Side-chain replacements in a minibinder designed against a Kurthia post-transcriptional regulator family protein

The target was a protein of the post-transcriptional regulator family from Kurthia, or possibly one domain of it.

Target sequence: MMPFESLFQKLQTVLNMKCEDLQAQGVEQPNPSVIWHYFVHQQWCDVESEEEMHIHQMVSDLLALTKQQYCTYIEQTSYKMTPFAELEEEEIAALLES

The starting design was a helical minibinder of 86 residues.

Starting sequence: SYEELKKMSKEEIAERYAELIDILEELAKEEEGDDKEIVEAIREFAKSFYEKLSSKEEISEEDIEELLRLETFLKRFEARRRRRKQ

A model of the two together, with the target as the first chain:
């Protein structure tokens, strides 16, 4: 299940823009879902509801993502060899607790 | 670029913000749905930085970094928008 799915859909243009940026920097097949999970679990982890999220801050955060942050997150979460669709909610919750 | 913006005066930075805010306003009129909402939110956020410049004695690194992010967003958004219309 995609956290904050309504906002995820709303921000697709920005997520795709960031994926294009990462690809230009040499990231192979950057994934909007991975970017979204990075922010939900790393930078927005204290947010309890969509009402606490502000679009301008999310866009600013998304555009600020670096190649290093993206690639490091992939290595830490086992995304290196596993498509996002194979992660279960329990696995995501365990990452948040660590 | 960041280095070019670092050399600019407070007044020049403020003028650059004002120009981008005007462009975002026009873009918002042409967009619909989710993209319009995004453009409007970015415009309002850029305005908050712009309005604070009058009370500052010096431009912060954050002011410059945000200006760069605004310019990058606008260029990329416009490029994708043009591709959709072709």
């Amino acid at each position: 299940m995609m956290p904050f799915e309504s906002l995820f859909q709303k921000l697709q243009t920005v997520l795709n823009m960031k994926c294009e940026d990462l690809q230009a920097q040499g990231v192979e097949q950057p994934n909007p879902s991975v970017i979204w999970h990075y922010f939900v679990h790393q930078q927005w982890c204290d947010v309890e509801s969509e009402e606490e999220m502000h679009i301008h801050q999310m866009v600013s955060d998304l555009l600020a993502l670096t190649k290093q942050q993206y690639c490091t997150y992939i290595e830490q979460t086992s995304y290196k060899m596993t498509p996002f669709a194979e992660l279960e909610e329990e696995e995501i919750a365990a990452l948040l607790e660590s | 670029s960041y280095e070019e913006l670092k050399k600019m005066s407070k007044e020049e930075i403020a003028e650059r913000y004002a120009e981008l805010i005007d462009i975002l306003e026009e873009l918002a009129k042409e967009e619909e749905g989710d993209d319009k909402e995004i453009v409007e939110a970015i415009r309002e956020f850029a305005k908050s930085f712009y309005e604070k410049l009058s009370s500052k004695e010096e431009i912060s690194e954050e002011d410059i970094e945000e200006l760069l992010r605004l310019e990058t967003f606008l260029k990329r958004f416009e490029a994708r928008r043009r591709r959709r219309k072709q």

The site lay on two helical stretches of the target, one running from Q9 to E20 and the other from I55 to A64. It combined nonpolar side chains (L11, V14, M17, I55, V59 and L63) with polar and charged ones (including K10, T13, E20, H56 and S60), and the binder faced it with helices 3 and 4. All structures and effects described here came from computation, and none was confirmed by experiment. Each mutant was made from, and compared with, the best design up to that point, called the reference.

The first mutant combined A41M and R76W, and its predicted binding was much weaker than that of the starting design. Binder A41, in helix 3, had rested against target I55 and H56, while R76, in helix 4, had formed salt bridges with target E20 and D21. The mutant could not be placed reliably on the target. Methionine and tryptophan may have been too bulky at these positions, but their effects could not be separated.

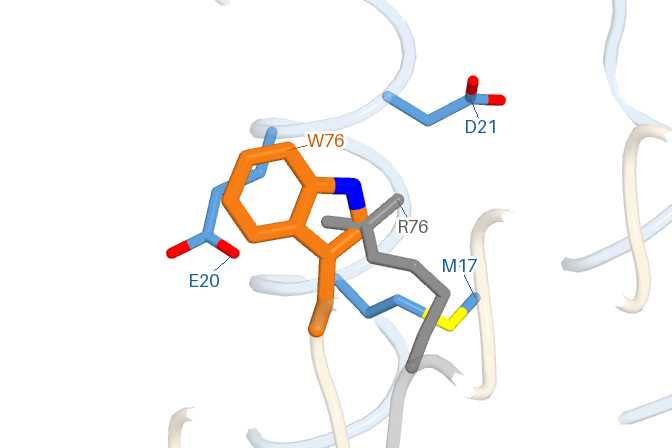
R76W near target M17, E20 and D21, with the old side chain in gray, the new one in orange and target residues in blue. Here and below, any dashes link polar atoms that lie close in one sampled model; a bond that most other predictions lack is treated as absent in the text.

The pair F45S and F73Y was disfavored by the calculation. Binder F45 had lain against target H56, and F73 against target M17 and L63, whereas the mutant's binding mode was uncertain. Serine removed an aromatic ring, and tyrosine added a hydroxyl to a ring with nonpolar neighbors. Either change could have been costly.

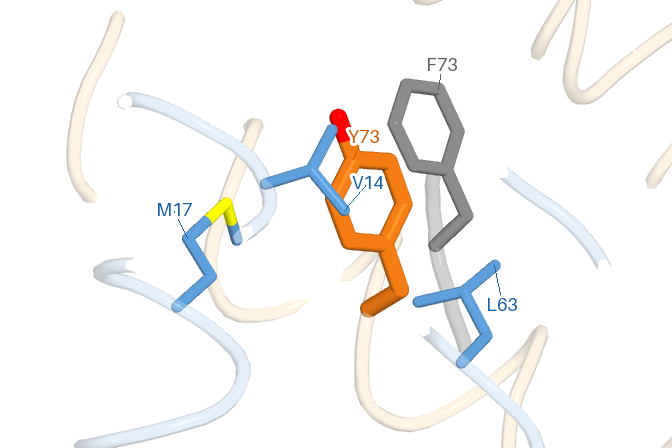
F73Y with target V14, M17 and L63.

With D34Q, I42F and R69H, predicted affinity decreased. Binder Q34 stayed against target K10, as the aspartate had. F42 reached target H56 in addition to V59, and H69 settled against target S60, where the arginine had only grazed S60, L63 and A64. Elsewhere, binder E37 lost target I55 and binder F73 lost target M17. The larger ring at position 42 may have gained its contact at the expense of the surrounding fit.

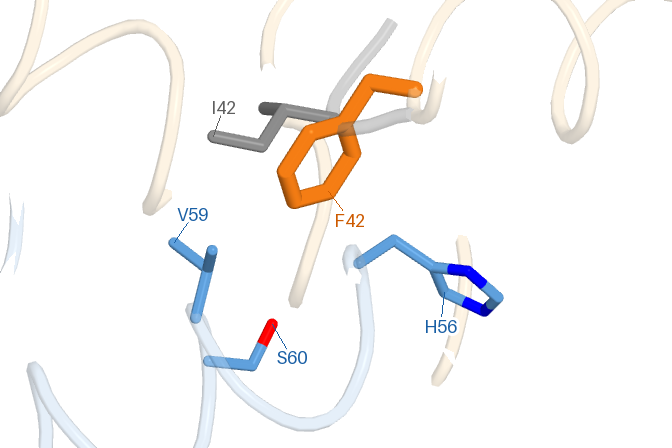
I42F with target H56, V59 and S60.

A mutant carrying D35H, A41E and F45M was less likely to bind, by the model. Binder H35 kept the hydrogen bond to target T13 and also leaned against that residue, E41 retained target I55 and H56, and M45 extended from target H56 to V59 and S60. Binder R69 gained target A64, while E37 lost target I55. These mostly enlarged contacts did not explain the outcome, although placing a carboxylate against the nonpolar I55 may have carried a penalty.

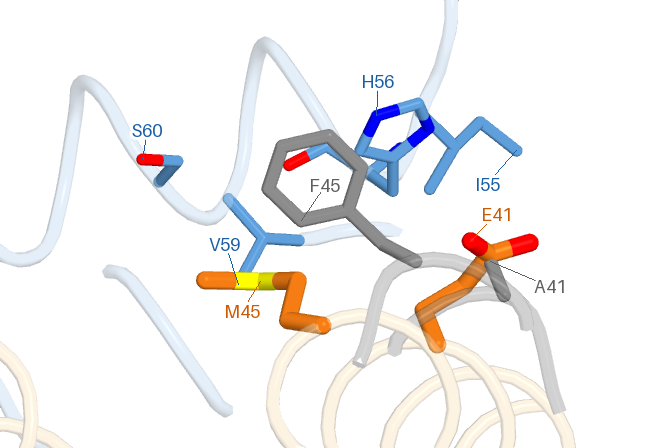
F45M and A41E with target I55, H56, V59 and S60.

Predicted binding was far weaker after D34Q, F73T and R80E, and no dependable complex was obtained. Binder D34 had touched target K10, F73 had covered target M17 and L63, and R80 had paired with target E20. Threonine offered much less nonpolar surface than phenylalanine, and glutamate at position 80 put like charges where a salt bridge had been. Both were plausible causes.

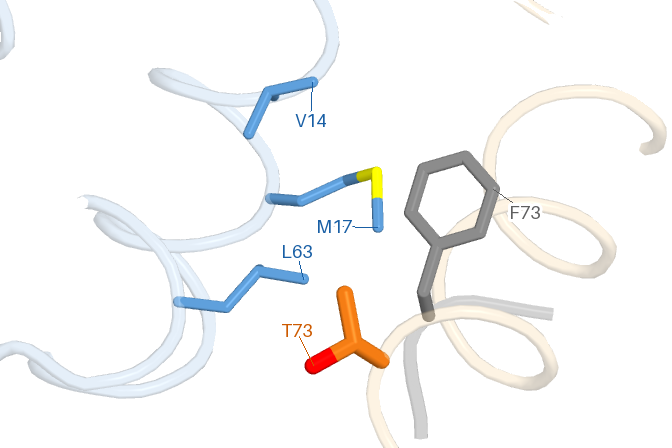
F73T with target V14, M17 and L63, the mutant laid onto the earlier design's pose.

D34N together with R76G was favored by the calculation, and this mutant became the reference. Binder N34 remained against target K10. G76 gave up the salt bridges to target E20 and D21 and only brushed target M17, and binder E37 lost target I55. The contacts gave no clear reason for the gain, which could not be assigned to either replacement. The salt bridges of R76 were, however, evidently dispensable in this setting.

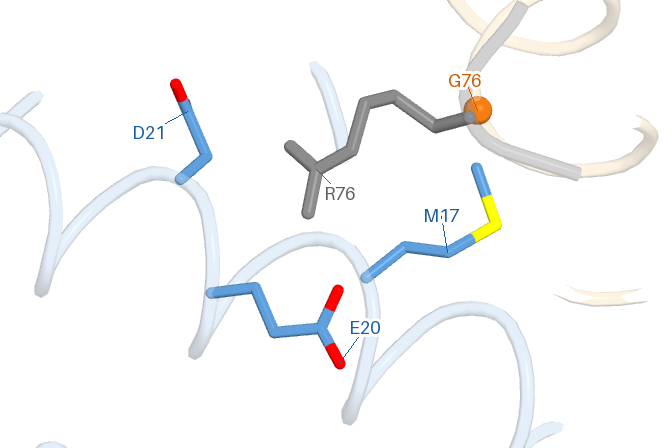
R76G with target M17, E20 and D21.

The combination of D35S, E66A and F73L sharply decreased predicted affinity. In the reference, binder D35 was hydrogen-bonded to target T13, E66 in helix 4 was hydrogen-bonded to target S60, and F73 lay against target M17 and L63. The mutant's placement was too uncertain to assign contacts. All three side chains had become smaller, possibly weakening polar and nonpolar anchors at once.

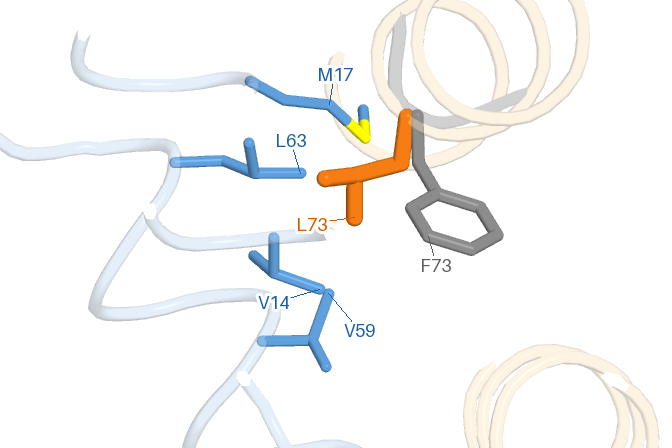
F73L with target V14, M17, V59 and L63, the mutant laid onto the earlier design's pose.

The single replacement F77M strengthened predicted binding and was carried forward. In helix 4 of the binder, the phenylalanine had lain against target T13, whereas the methionine met target M17. Binder I38 gained target K10 and I55, and binder F73 exchanged target L63 for V14. A flexible, unbranched side chain probably suited this spot better than a rigid ring, allowing nearby nonpolar groups to settle together.

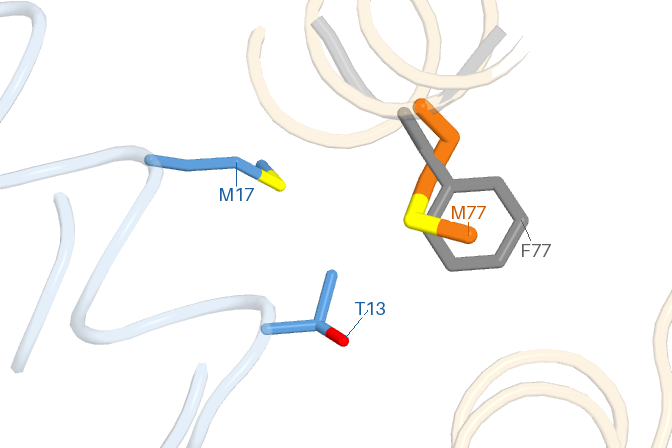
F77M with target T13 and M17.

With N34K, I38A and R83Y, the binder was much less likely to bind, by the model, and had no well-defined position on the target. Binder N34 had adjoined target K10, I38 had fitted among target K10, L11 and I55, and R83 had formed a salt bridge with target E20. The replacements brought a positive charge toward a lysine, shortened a nonpolar side chain and removed a charge pair, any of which might have contributed.

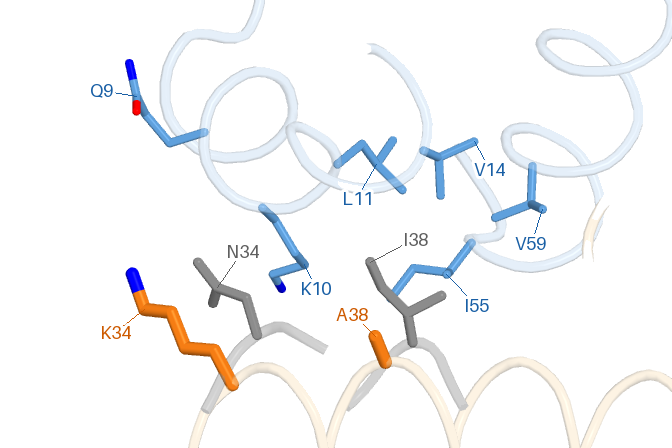
I38A and N34K with target Q9, K10, L11, V14, I55 and V59, the mutant laid onto the earlier design's pose.

The calculation strongly disfavored F73Y, M77R and R83M in combination. Binder F73 had spanned target V14, M17 and V59, but Y73 kept only M17. R77 still touched target M17, now with a charged side chain, and M83 lost the salt bridge to target E20 without finding another partner. Binder E37 and I38 also lost their packing against target K10, and I42 lost target H56. Added polarity at the nonpolar patch and the missing salt bridge may both have loosened the interface.

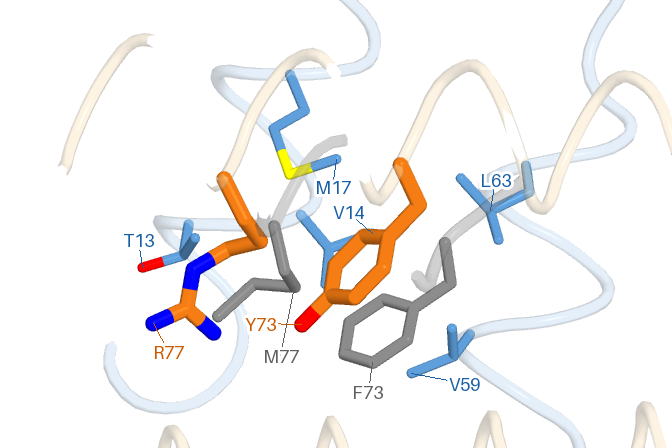
F73Y and M77R with target T13, V14, M17, V59 and L63.

I42G with R69M produced a large decrease in predicted affinity. Binder I42 had rested on target H56 and V59, while the glycine scarcely reached V59 and L63. R69 had hydrogen-bonded to target S60 and lain along S60 and A64, whereas M69 sat by target D21 and L63. The binder shifted, so that D35 lost target T13 and E37 lost its packing against target K10. New contacts, including a hydrogen bond from binder N34 to the backbone of target K10, did not compensate. The replaced side chains may have helped hold the helices in register.

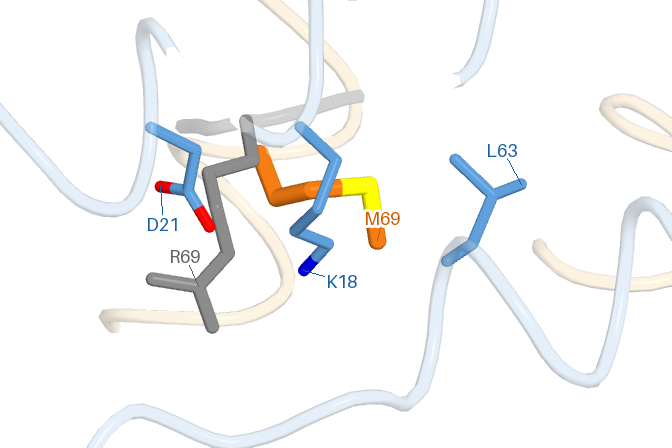
R69M with target K18, D21 and L63, the old binder laid onto the new pose.

E66F alone made predicted binding much weaker. The binder's glutamate had accepted a hydrogen bond from target S60, but the phenylalanine made no lasting contact. Binder R69 also lost its hydrogen bond to S60, and I42 lost target H56. This suggested that E66 supported a small polar network around the serine, which an aromatic ring could not maintain.

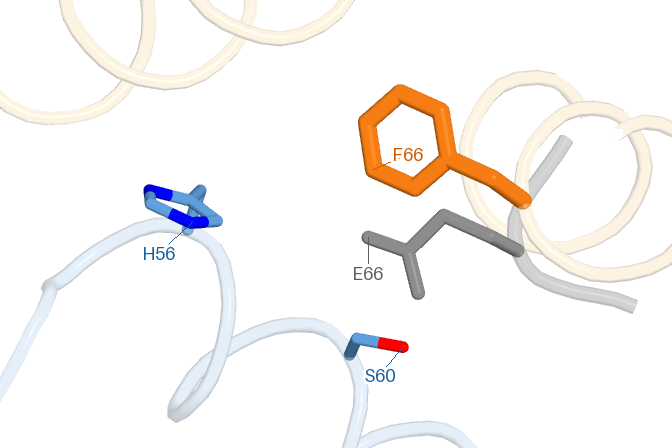
E66F with target H56 and S60.

For R80Y, also tested alone, predicted affinity decreased. Both arginine and tyrosine at this binder position lay against target T13, and binder M77 gained a contact with T13 as well. The contacts therefore did not account for the result. One possibility was the loss of positive charge near target E20, which R80 had paired with in the starting design.

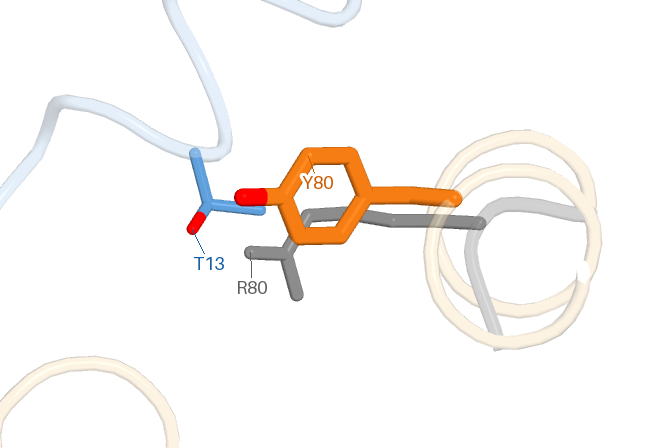
R80Y with target T13.

The mutant with F45Y, R69Y and R80E was strongly disfavored by the calculation. Binder residue 45 moved from target H56 to S60, L63 and A64. Y69 lacked the arginine's hydrogen bond to target S60 and lay by D21 and L63, while E80 lost target T13. The binder slid much as it had with I42G and R69M, again separating D35 from target T13. Both shifted mutants lacked R69, consistent with a positioning role for that arginine, although neither isolated it.

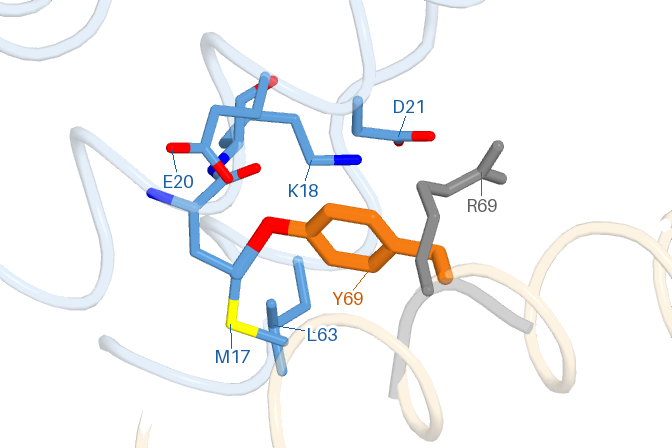
R69Y with target M17, K18, E20, D21 and L63, the old binder laid onto the new pose.

Predicted binding was stronger with the binder replacements A14G, D35N and S55R, which were retained in the new reference. Position 14, in helix 2, and position 55, in helix 3, had no persistent contact with the target before or after. N35 preserved the aspartate's hydrogen bond and packing with target T13 while dropping its charge. Binder E37 regained target I55, whereas I38 lost target K10 and R80 lost target T13. These small rearrangements did not explain the gain or show which replacement produced it.

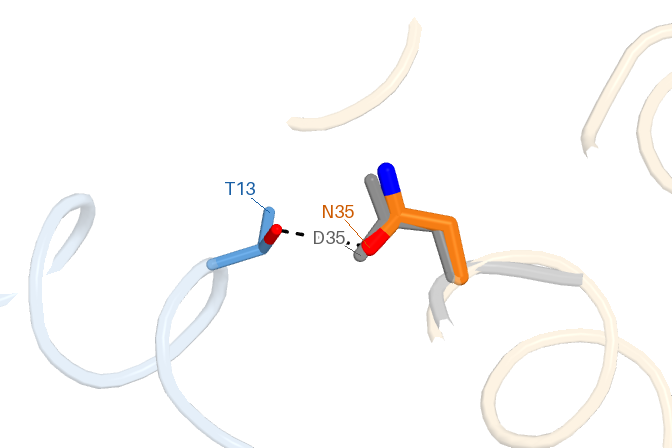
D35N with target T13.

E66F combined with R69Q left the binder far less likely to bind, by the model. Binder F66 again lost the hydrogen bond to target S60 and found no stable partner. Q69 kept a hydrogen bond to S60 but fell short of target L63 and A64, which the arginine had reached. Binder I42 lost target H56, and F73 lost target V59. Because E66F alone had been strongly disfavored in an earlier reference, it may have accounted for much of the decrease.

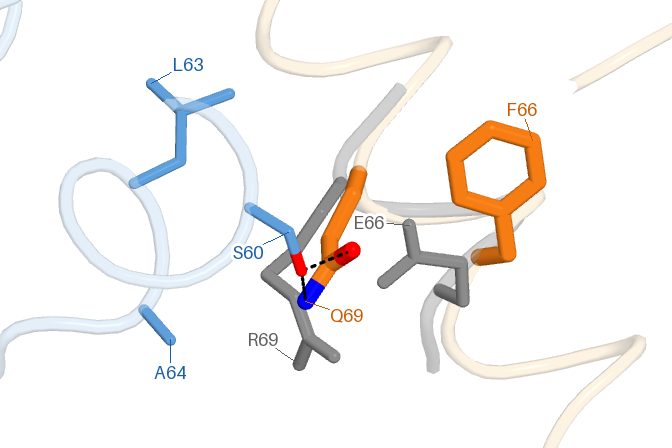
R69Q and E66F with target S60, L63 and A64.

The best design overall carried A14G, D34N, D35N, S55R, R76G and F77M. Its predicted binding was much stronger than that of the starting design, and its interface was modelled with confidence.

Final sequence: SYEELKKMSKEEIGERYAELIDILEELAKEEEGNNKEIVEAIREFAKSFYEKLSRKEEISEEDIEELLRLETFLKGMEARRRRRKQ

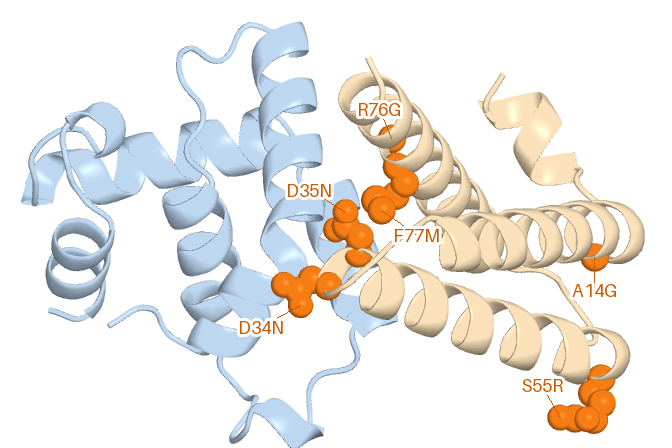
The final complex, with the target in pale blue, the binder in pale orange and the side chains that differ from the start as orange spheres.

Taken together, the predictions favored a nonpolar center with polar partners around it. In binder helix 3, I38, A41, I42 and F45 covered target L11, V14, I55, H56 and V59. In helix 4, F73 met target V14, M17 and V59, and a flexible methionine at position 77 was preferred to phenylalanine beside target M17. Around this center, the favored design placed N34 and E37 at target K10, N35 at T13, E66 and the long R69 at S60, and R80 and R83 at E20. Position 76 did not need a salt bridge.

The clearest replacements to avoid, by the calculation, were aromatic rings in place of E66 or R80, each disfavored on its own. Mutants that shrank I38 or I42, enlarged A41 or I42, replaced F45, R69 or F73, or removed the positive charge at position 83 were also disfavored, although that evidence came only from combined replacements.